A binder to this site on a Bacillaceae toxin of the death-on-curing family, part of a type II toxin-antitoxin system, had to solve a mixed chemical problem. The largely helical surface set aromatic and aliphatic side chains among histidines, glutamines and basic residues, so covering its nonpolar patches risked taking water from polar groups without offering them new partners.

Target sequence: MDEVKYITEHQIIFLNMHKIRLYSAKEQQGVKEEGLLSSAVNWPKQSAFGEEAYPSIEEKAAALFESLLKNHCFYNANIRTAFASLYMFLRQNGYRLVVNPKEAEDFWVKIVDPDQPEVSFSQIVTWIGEHINPIF

Starting minibinder, 69 residues: MSEEYENFDEKKYAELFAKLSGRKYSKEEIDDLEKSLKNFREKYFPPDKKSQKLFKEFMELVLEVSKFF

Folding the sequences together gives this model.
Amino acid sequence: MDEVKYITEHQIIFLNMHKIRLYSAKEQQGVKEEGLLSSAVNWPKQSAFGEEAYPSIEEKAAALFESLLKNHCFYNANIRTAFASLYMFLRQNGYRLVVNPKEAEDFWVKIVDPDQPEVSFSQIVTWIGEHINPIF
Amino acid sequence: MSEEYENFDEKKYAELFAKLSGRKYSKEEIDDLEKSLKNFREKYFPPDKKSQKLFKEFMELVLEVSKFF
Repeated sequence: MDEVKYITEHQIIFLNMHKIRLYSAKEQQGVKEEGLLSSAVNWPKQSAFGEEAYPSIEEKAAALFESLLKNHCFYNANIRTAFASLYMFLRQNGYRLVVNPKEAEDFWVKIVDPDQPEVSFSQIVTWIGEHINPIF
Repeated sequence: MSEEYENFDEKKYAELFAKLSGRKYSKEEIDDLEKSLKNFREKYFPPDKKSQKLFKEFMELVLEVSKFF
């Protein structure tokens, strides 16, 4: 694959709406913090000194996922949207995320829980790498 | 038209989405979801064959994500 397929802001907004409609009767949907969403969408693409900050698919996926989890871009369903976006990004780039819902919950709780030791970026990258399989 | 490879069926998708949700959807709610899907497709996916194929692929991925949970 010659080019990375990035998830777009509009695709993430669609996933948020879809998750709310799937699980919520009347929760408020939509973008709460447009600037933070734009930042999360573009963060995987960042470069410094002419080099990509996140050269691997796993690093790009981690950058996207951590940003969406922590930025609180939407009124509701931020965690579900972050996970759906992670899955979609990986899938578009030739990987399937293989994890059950309980294992996924245990992981994202560690990332956002202030009572837990901080999960480093490299730990998120490692976790993603351990839970993906190439699609043939 | 040539039909099967070019046209995404928003009504059929909306009905499948409603089944995945596990709650009852009224006819009006199904129609609203269908309309939202058509608006999203028309806004972000030009009518050419390549773009419509990408839209179908995106919607298939959305369903796949939904089955995961």

All structures and binding effects described here, however plausible, were computed rather than measured. Each variant was made from, and compared with, the best design up to that point, termed the incumbent.

## Variant 1: positions 40 and 64

If Phe40→Met/Glu64→Trp were made, binding would probably be compromised. In the incumbent, Phe40 of helix 3 rested on target Phe14, while Glu64 of helix 4 hydrogen-bonded to target Tyr87 and formed salt bridges with Arg91 and Arg96. The variant could not be placed reliably. Tryptophan could not have kept those salt bridges, although losing the ring at position 40 may also have mattered.

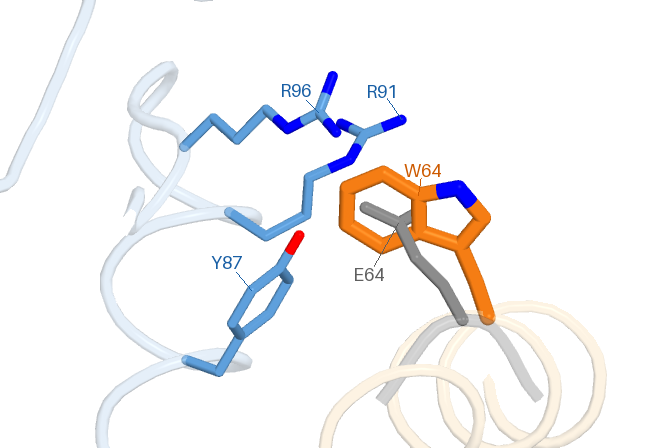
Glu64→Trp, with the old side chain in gray, the new one in orange, and target Tyr87, Arg91 and Arg96 in blue. Each close-up shows one of several predicted models, with close polar atoms joined by dashes; the discussion ignores those that don't recur across predictions.

## Variant 2: positions 13 and 59

Relative to the incumbent, Tyr13→Phe/Met59→Pro made the predicted interaction weaker. Binder Tyr13, in helix 2, had only grazed target His18, whereas Met59 had lain against target Phe14. No dependable bound structure emerged. Proline, lacking a backbone NH, plausibly disturbed helix 4, but its effect was not isolated.

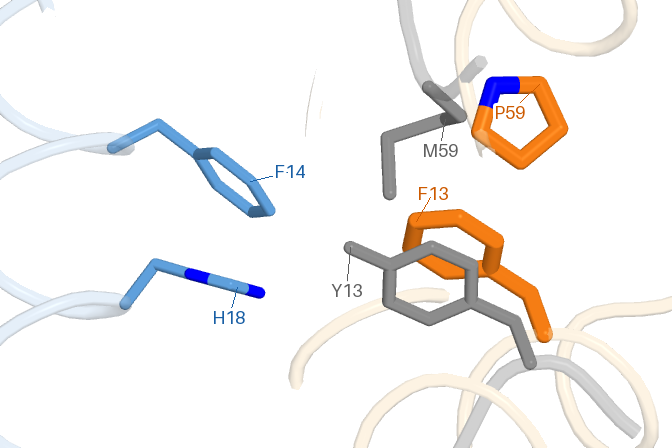
Tyr13→Phe/Met59→Pro laid onto the earlier design's pose, beside target Phe14 and His18.

## Variant 3: positions 21 and 69

Predicted binding after Ser21→Glu/Phe69→Tyr was on par with that of the incumbent, which was retained. Glu21 in helix 2 kept the contact with target Leu22. The terminal tyrosine still met target Phe83, also reached Tyr87, Leu97 and Val99, and made a backbone hydrogen bond with Lys19. Binder Tyr25 and Asp32, however, lost their polar links to target Arg21, perhaps cancelling those gains.

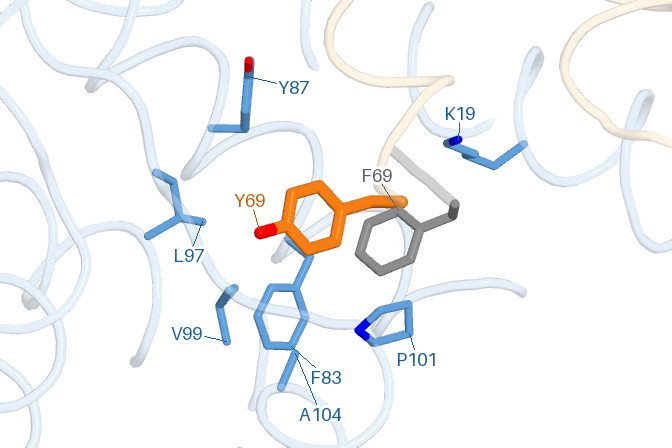
Phe69→Tyr among target residues including Lys19, Phe83, Tyr87, Leu97 and Val99.

## Variant 4: positions 20 and 44

Introducing Leu20→Trp/Tyr44→Leu would probably impair binding. Leu20 in binder helix 2 had no persistent contact with the target, while Tyr44 in helix 3 leaned on target His10. The variant's placement was uncertain, leaving open whether leucine covered the flat imidazole less well or tryptophan crowded the binder's own fold.

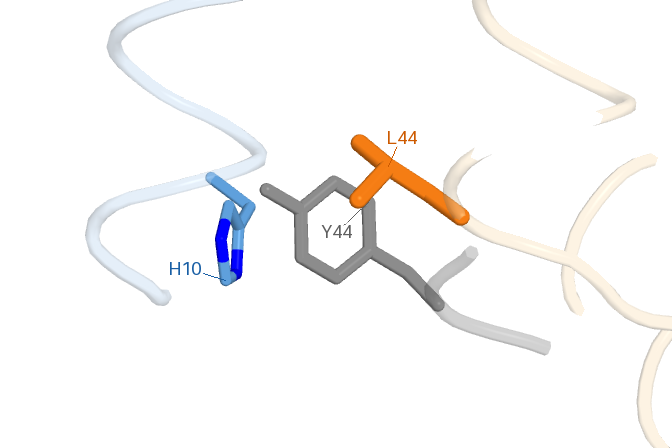
Tyr44→Leu beside target His10.

## Variant 5: position 25

Tyr25→Ile made the modelled interaction stronger than the incumbent's and was carried forward. This loop tyrosine had hydrogen-bonded to the backbone of target Arg21. Isoleucine merely brushed target Leu22, while binder Ser21 gained contact with target Tyr23. The hydrogen bond thus appeared dispensable. A smaller, branched side chain may have let the loop settle better, though the contacts explained little of the gain.

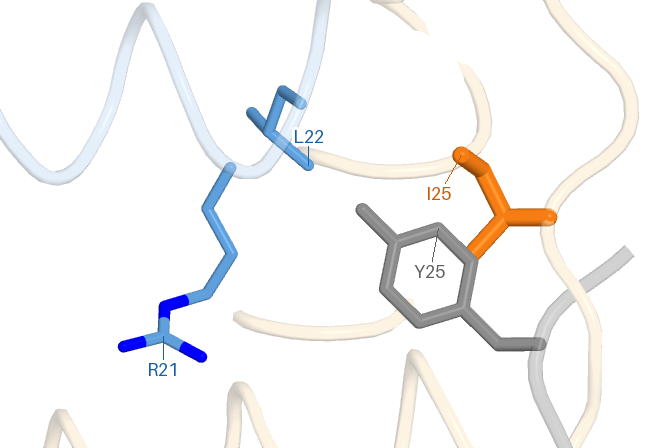
Tyr25→Ile near target Arg21 and Leu22.

## Variant 6: positions 17 and 33

Computed binding after Phe17→Met/Leu33→Ile matched that of the incumbent, and neither edit was kept. Methionine in helix 2 covered target His18 and Leu22 as phenylalanine had, and Ile33 in helix 3 settled against target Arg21, which leucine had only skimmed. The binder's loop gained packing on target Leu22 and Tyr23, but its Val62 left target His18. These nonpolar exchanges seemed to redistribute contact without net benefit.

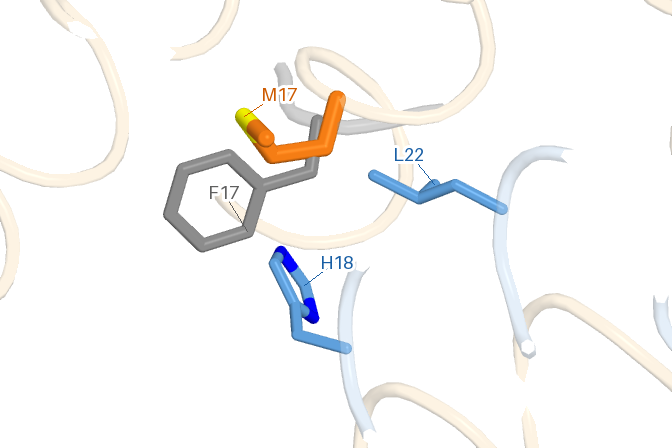
Phe17→Met with target His18 and Leu22.

## Variant 7: positions 58 and 64

If Phe58→Asn/Glu64→Arg were made, binding would probably be severely compromised. Both edits lay in helix 4, where Phe58 had nestled among target Gln11, Phe14 and Met88, and Glu64 had paired with target Arg91 and Arg96. No trustworthy pose was obtained. Either stripping away the nonpolar ring or placing a positive charge beside arginines could have been responsible.

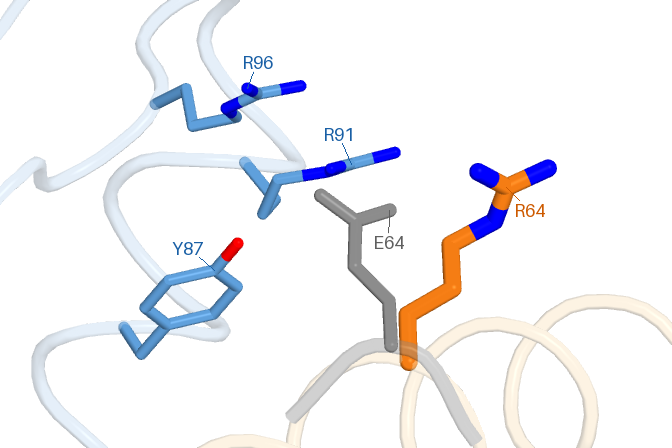
Glu64→Arg with target Tyr87, Arg91 and Arg96.

## Variant 8: positions 23 and 29

Compared with the incumbent, Arg23→Leu/Glu29→Pro weakened the predicted interaction. Arg23 in the binder's loop had hydrogen-bonded to the backbone of target Arg21 and Leu22; leucine, with no side-chain donor, simply rested on Leu22. Proline removed a marginal contact between helix 3 and target Ala25. The lost hydrogen bonds were a likely cause, although proline may also have constrained the backbone unfavorably.

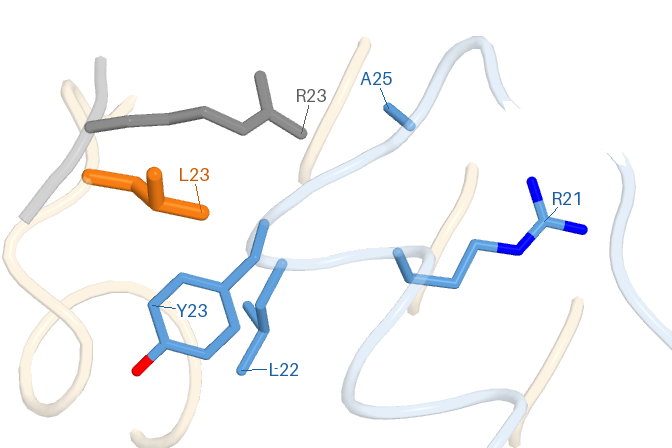
Arg23→Leu near target Arg21, Leu22, Tyr23 and Ala25.

## Variant 9: position 36

Binding after Ser36→Trp was predicted to be comparable to the incumbent's, and the edit was not adopted. Serine in helix 3 had touched target Met17, whereas the indole spread across Phe14, Met17 and Arg21. Binder Ser66 also gained a hydrogen bond to target His18. The broader contact brought no advantage, for reasons the structure did not reveal.

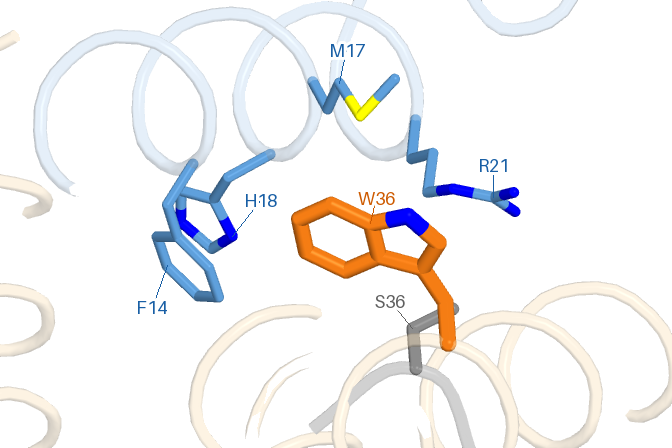
Ser36→Trp with target Phe14, Met17, His18 and Arg21.

## Variant 10: position 21

Making Ser21→Thr would probably leave binding essentially untouched, so serine stayed. Both residues sat against target Leu22 and Tyr23 from helix 2, and elsewhere binder Leu61 lost contact with target Arg91. The added methyl group found no new partner, consistent with a tolerant position.

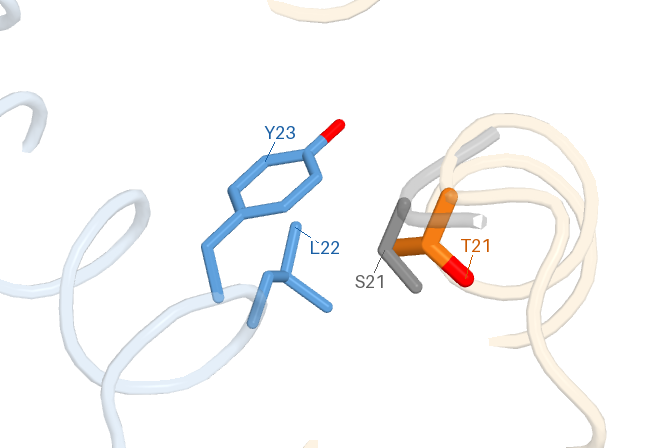
Ser21→Thr beside target Leu22 and Tyr23.

## Variant 11: positions 36 and 59

Relative to the incumbent, Ser36→Ala/Met59→Leu made the computed interaction neither stronger nor weaker, and the pair was set aside. Alanine loosened the contact with target Met17, leucine preserved that with target Phe14, and binder Ser66 again bonded to target His18. As a nonpolar residue well suited to helices, leucine appeared an adequate substitute at position 59.

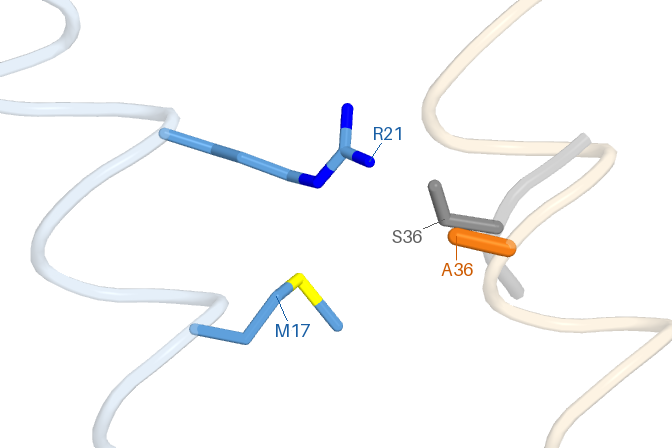
Ser36→Ala near target Met17 and Arg21.

## Variant 12: positions 45 and 69

Predicted binding after Phe45→Tyr/Phe69→Asn was far better than that of the incumbent, which this variant replaced. Phe45, in a binder loop, had lacked a stable target contact, but tyrosine, with its added hydroxyl, hydrogen-bonded to target Gln11. At the terminus, Phe69 had engaged target Lys19, Phe83, Tyr87 and Leu97; asparagine instead hydrogen-bonded to target Arg80.

Binder Val65 and Ser66 also gained hydrogen bonds to target Lys19 and His18, respectively, while some packing was lost elsewhere. Better pairing of polar groups plausibly drove the improvement, but neither edit could be credited alone.

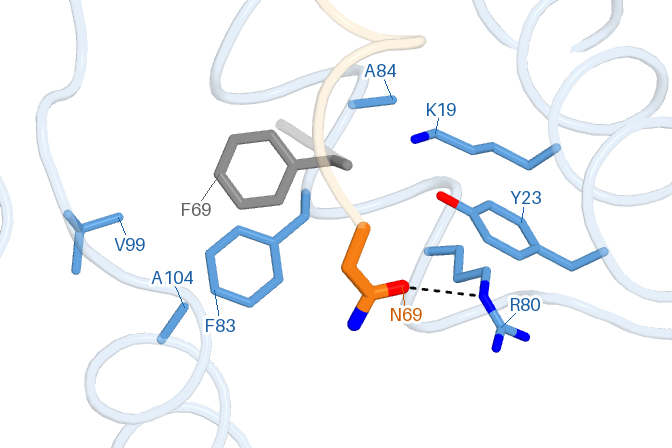
Phe69→Asn among target residues including Lys19, Tyr23, Arg80 and Phe83.

## Variant 13: positions 44 and 68

If Tyr44→Gly/Phe68→Val were made, binding would probably suffer greatly. Binder Tyr44 had covered target His10, and Phe68 in the tail had lain on target Tyr87 while its backbone bonded to Lys19 and Tyr23. The complex could not be modelled with confidence. Both edits removed aromatic surface, and glycine may additionally have destabilized helix 3.

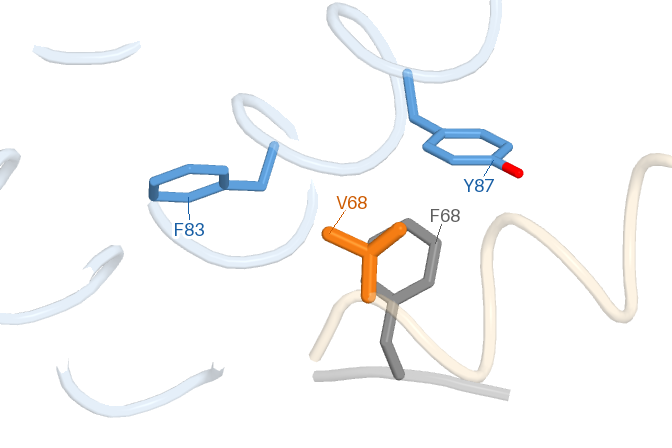
Phe68→Val with target Phe83 and Tyr87.

## Variant 14: positions 17 and 40

Against the incumbent, Phe17→His/Phe40→His made the predicted interaction much weaker. Binder His17 stayed on target His18 and Leu22, even hydrogen-bonding to the former, and binder His40 stayed on target His10 and Phe14. However, the links from binder Asp32, Tyr45 and Phe68 to target Arg21, Gln11 and Tyr23, respectively, disappeared. Imidazole costs more to remove from water than a phenyl ring, which may explain why similar contacts served so poorly.

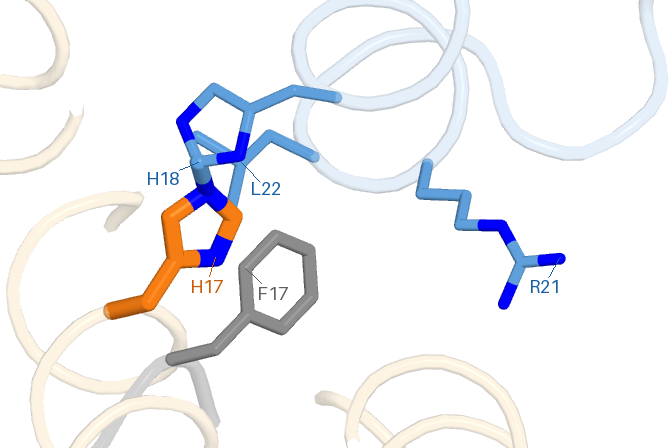
Phe17→His with target His18, Arg21 and Leu22.

## Variant 15: positions 17 and 27

Modelled binding after Phe17→Met/Lys27→Glu was far worse than that of the incumbent. Methionine kept target His18 but lost Arg21 and Leu22, and binder Phe68 lost its backbone bond to target Tyr23. Position 27, in helix 3, made no lasting target contact in either form. Because Phe17→Met had been tolerated in variant 6, methionine alone was an insufficient explanation; the different surrounding sequence or the charge reversal may have contributed.

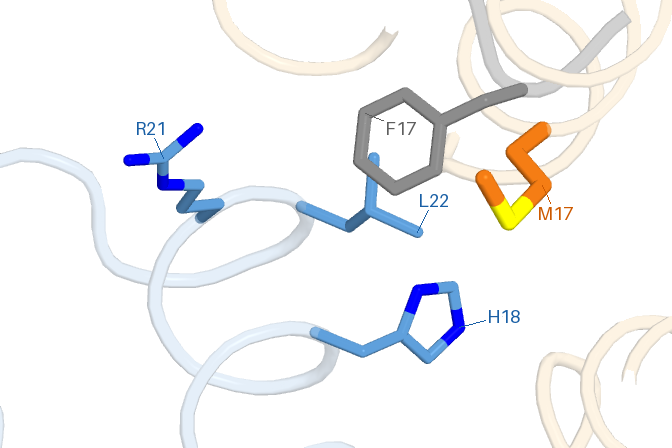
Phe17→Met beside target His18, Arg21 and Leu22.

## Variant 16: positions 37 and 40

With Leu37→Ile/Phe40→Tyr, binding would probably be improved, and both edits were kept. These helix 3 positions remained on target Phe14, and Tyr40 added a hydrogen bond to target His10 while still lying against it. Binder Ser21 and Ile25 gained contact with target Leu22, although Asp32 lost its salt bridge to target Arg21. Tyrosine may have helped by adding a polar group without sacrificing the benzene ring, but its share was not isolated.

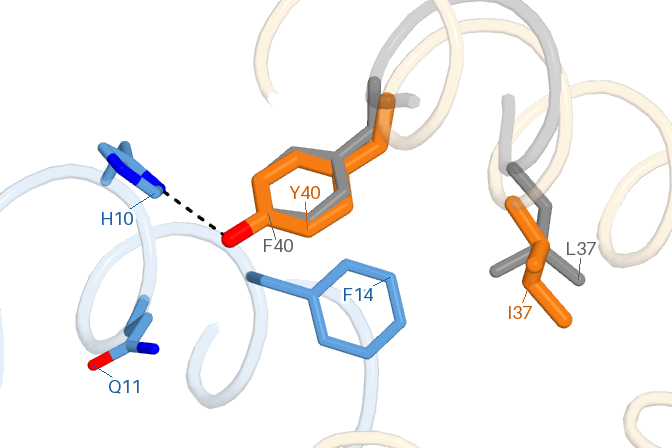
Leu37→Ile/Phe40→Tyr with target His10, Gln11 and Phe14.

## The resulting design

Variant 16 was the best overall and was predicted to bind far better than the start. It carried Tyr25→Ile/Leu37→Ile/Phe40→Tyr/Phe45→Tyr/Phe69→Asn.

Final sequence: MSEEYENFDEKKYAELFAKLSGRKISKEEIDDLEKSIKNYREKYYPPDKKSQKLFKEFMELVLEVSKFN

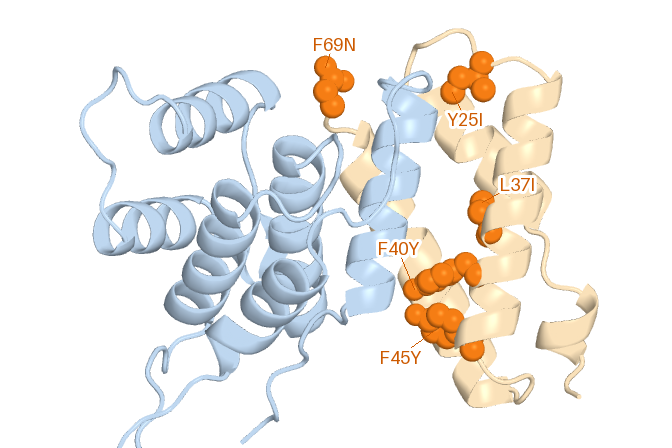
The final complex, with the target in pale blue, the binder in pale orange, and side chains differing from the start as orange spheres.

The predictions favored a nonpolar center, with binder Ile37, Tyr40, Phe58, Met59 and Val62 enclosing target Phe14. Aromatic binder residues flanked it: Phe17 on target His18 and Leu22, Tyr44 on target His10, and Phe68 on target Phe83 and Tyr87. Isoleucine was preferred to tyrosine at position 25, beside target Leu22.

Around this center, the favored designs supplied polar partners: Tyr40 for target His10, Tyr45 for target Gln11, Glu64 for target Tyr87 and Arg91, and Arg23 for the target backbone at Arg21 and Leu22. A small polar residue suited position 69 alongside Tyr45, although Asn69 finally rested on target Tyr23 rather than bonding to Arg80.

Extra bulk at binder positions 21 and 36 brought no predicted benefit. With the caveat that these edits came in pairs, the predictions argued against replacing the rings at 40, 44, 58 and 68 with smaller side chains, histidine at 17, proline in the helices, charge reversal at 27, and giving up Arg23 or Glu64.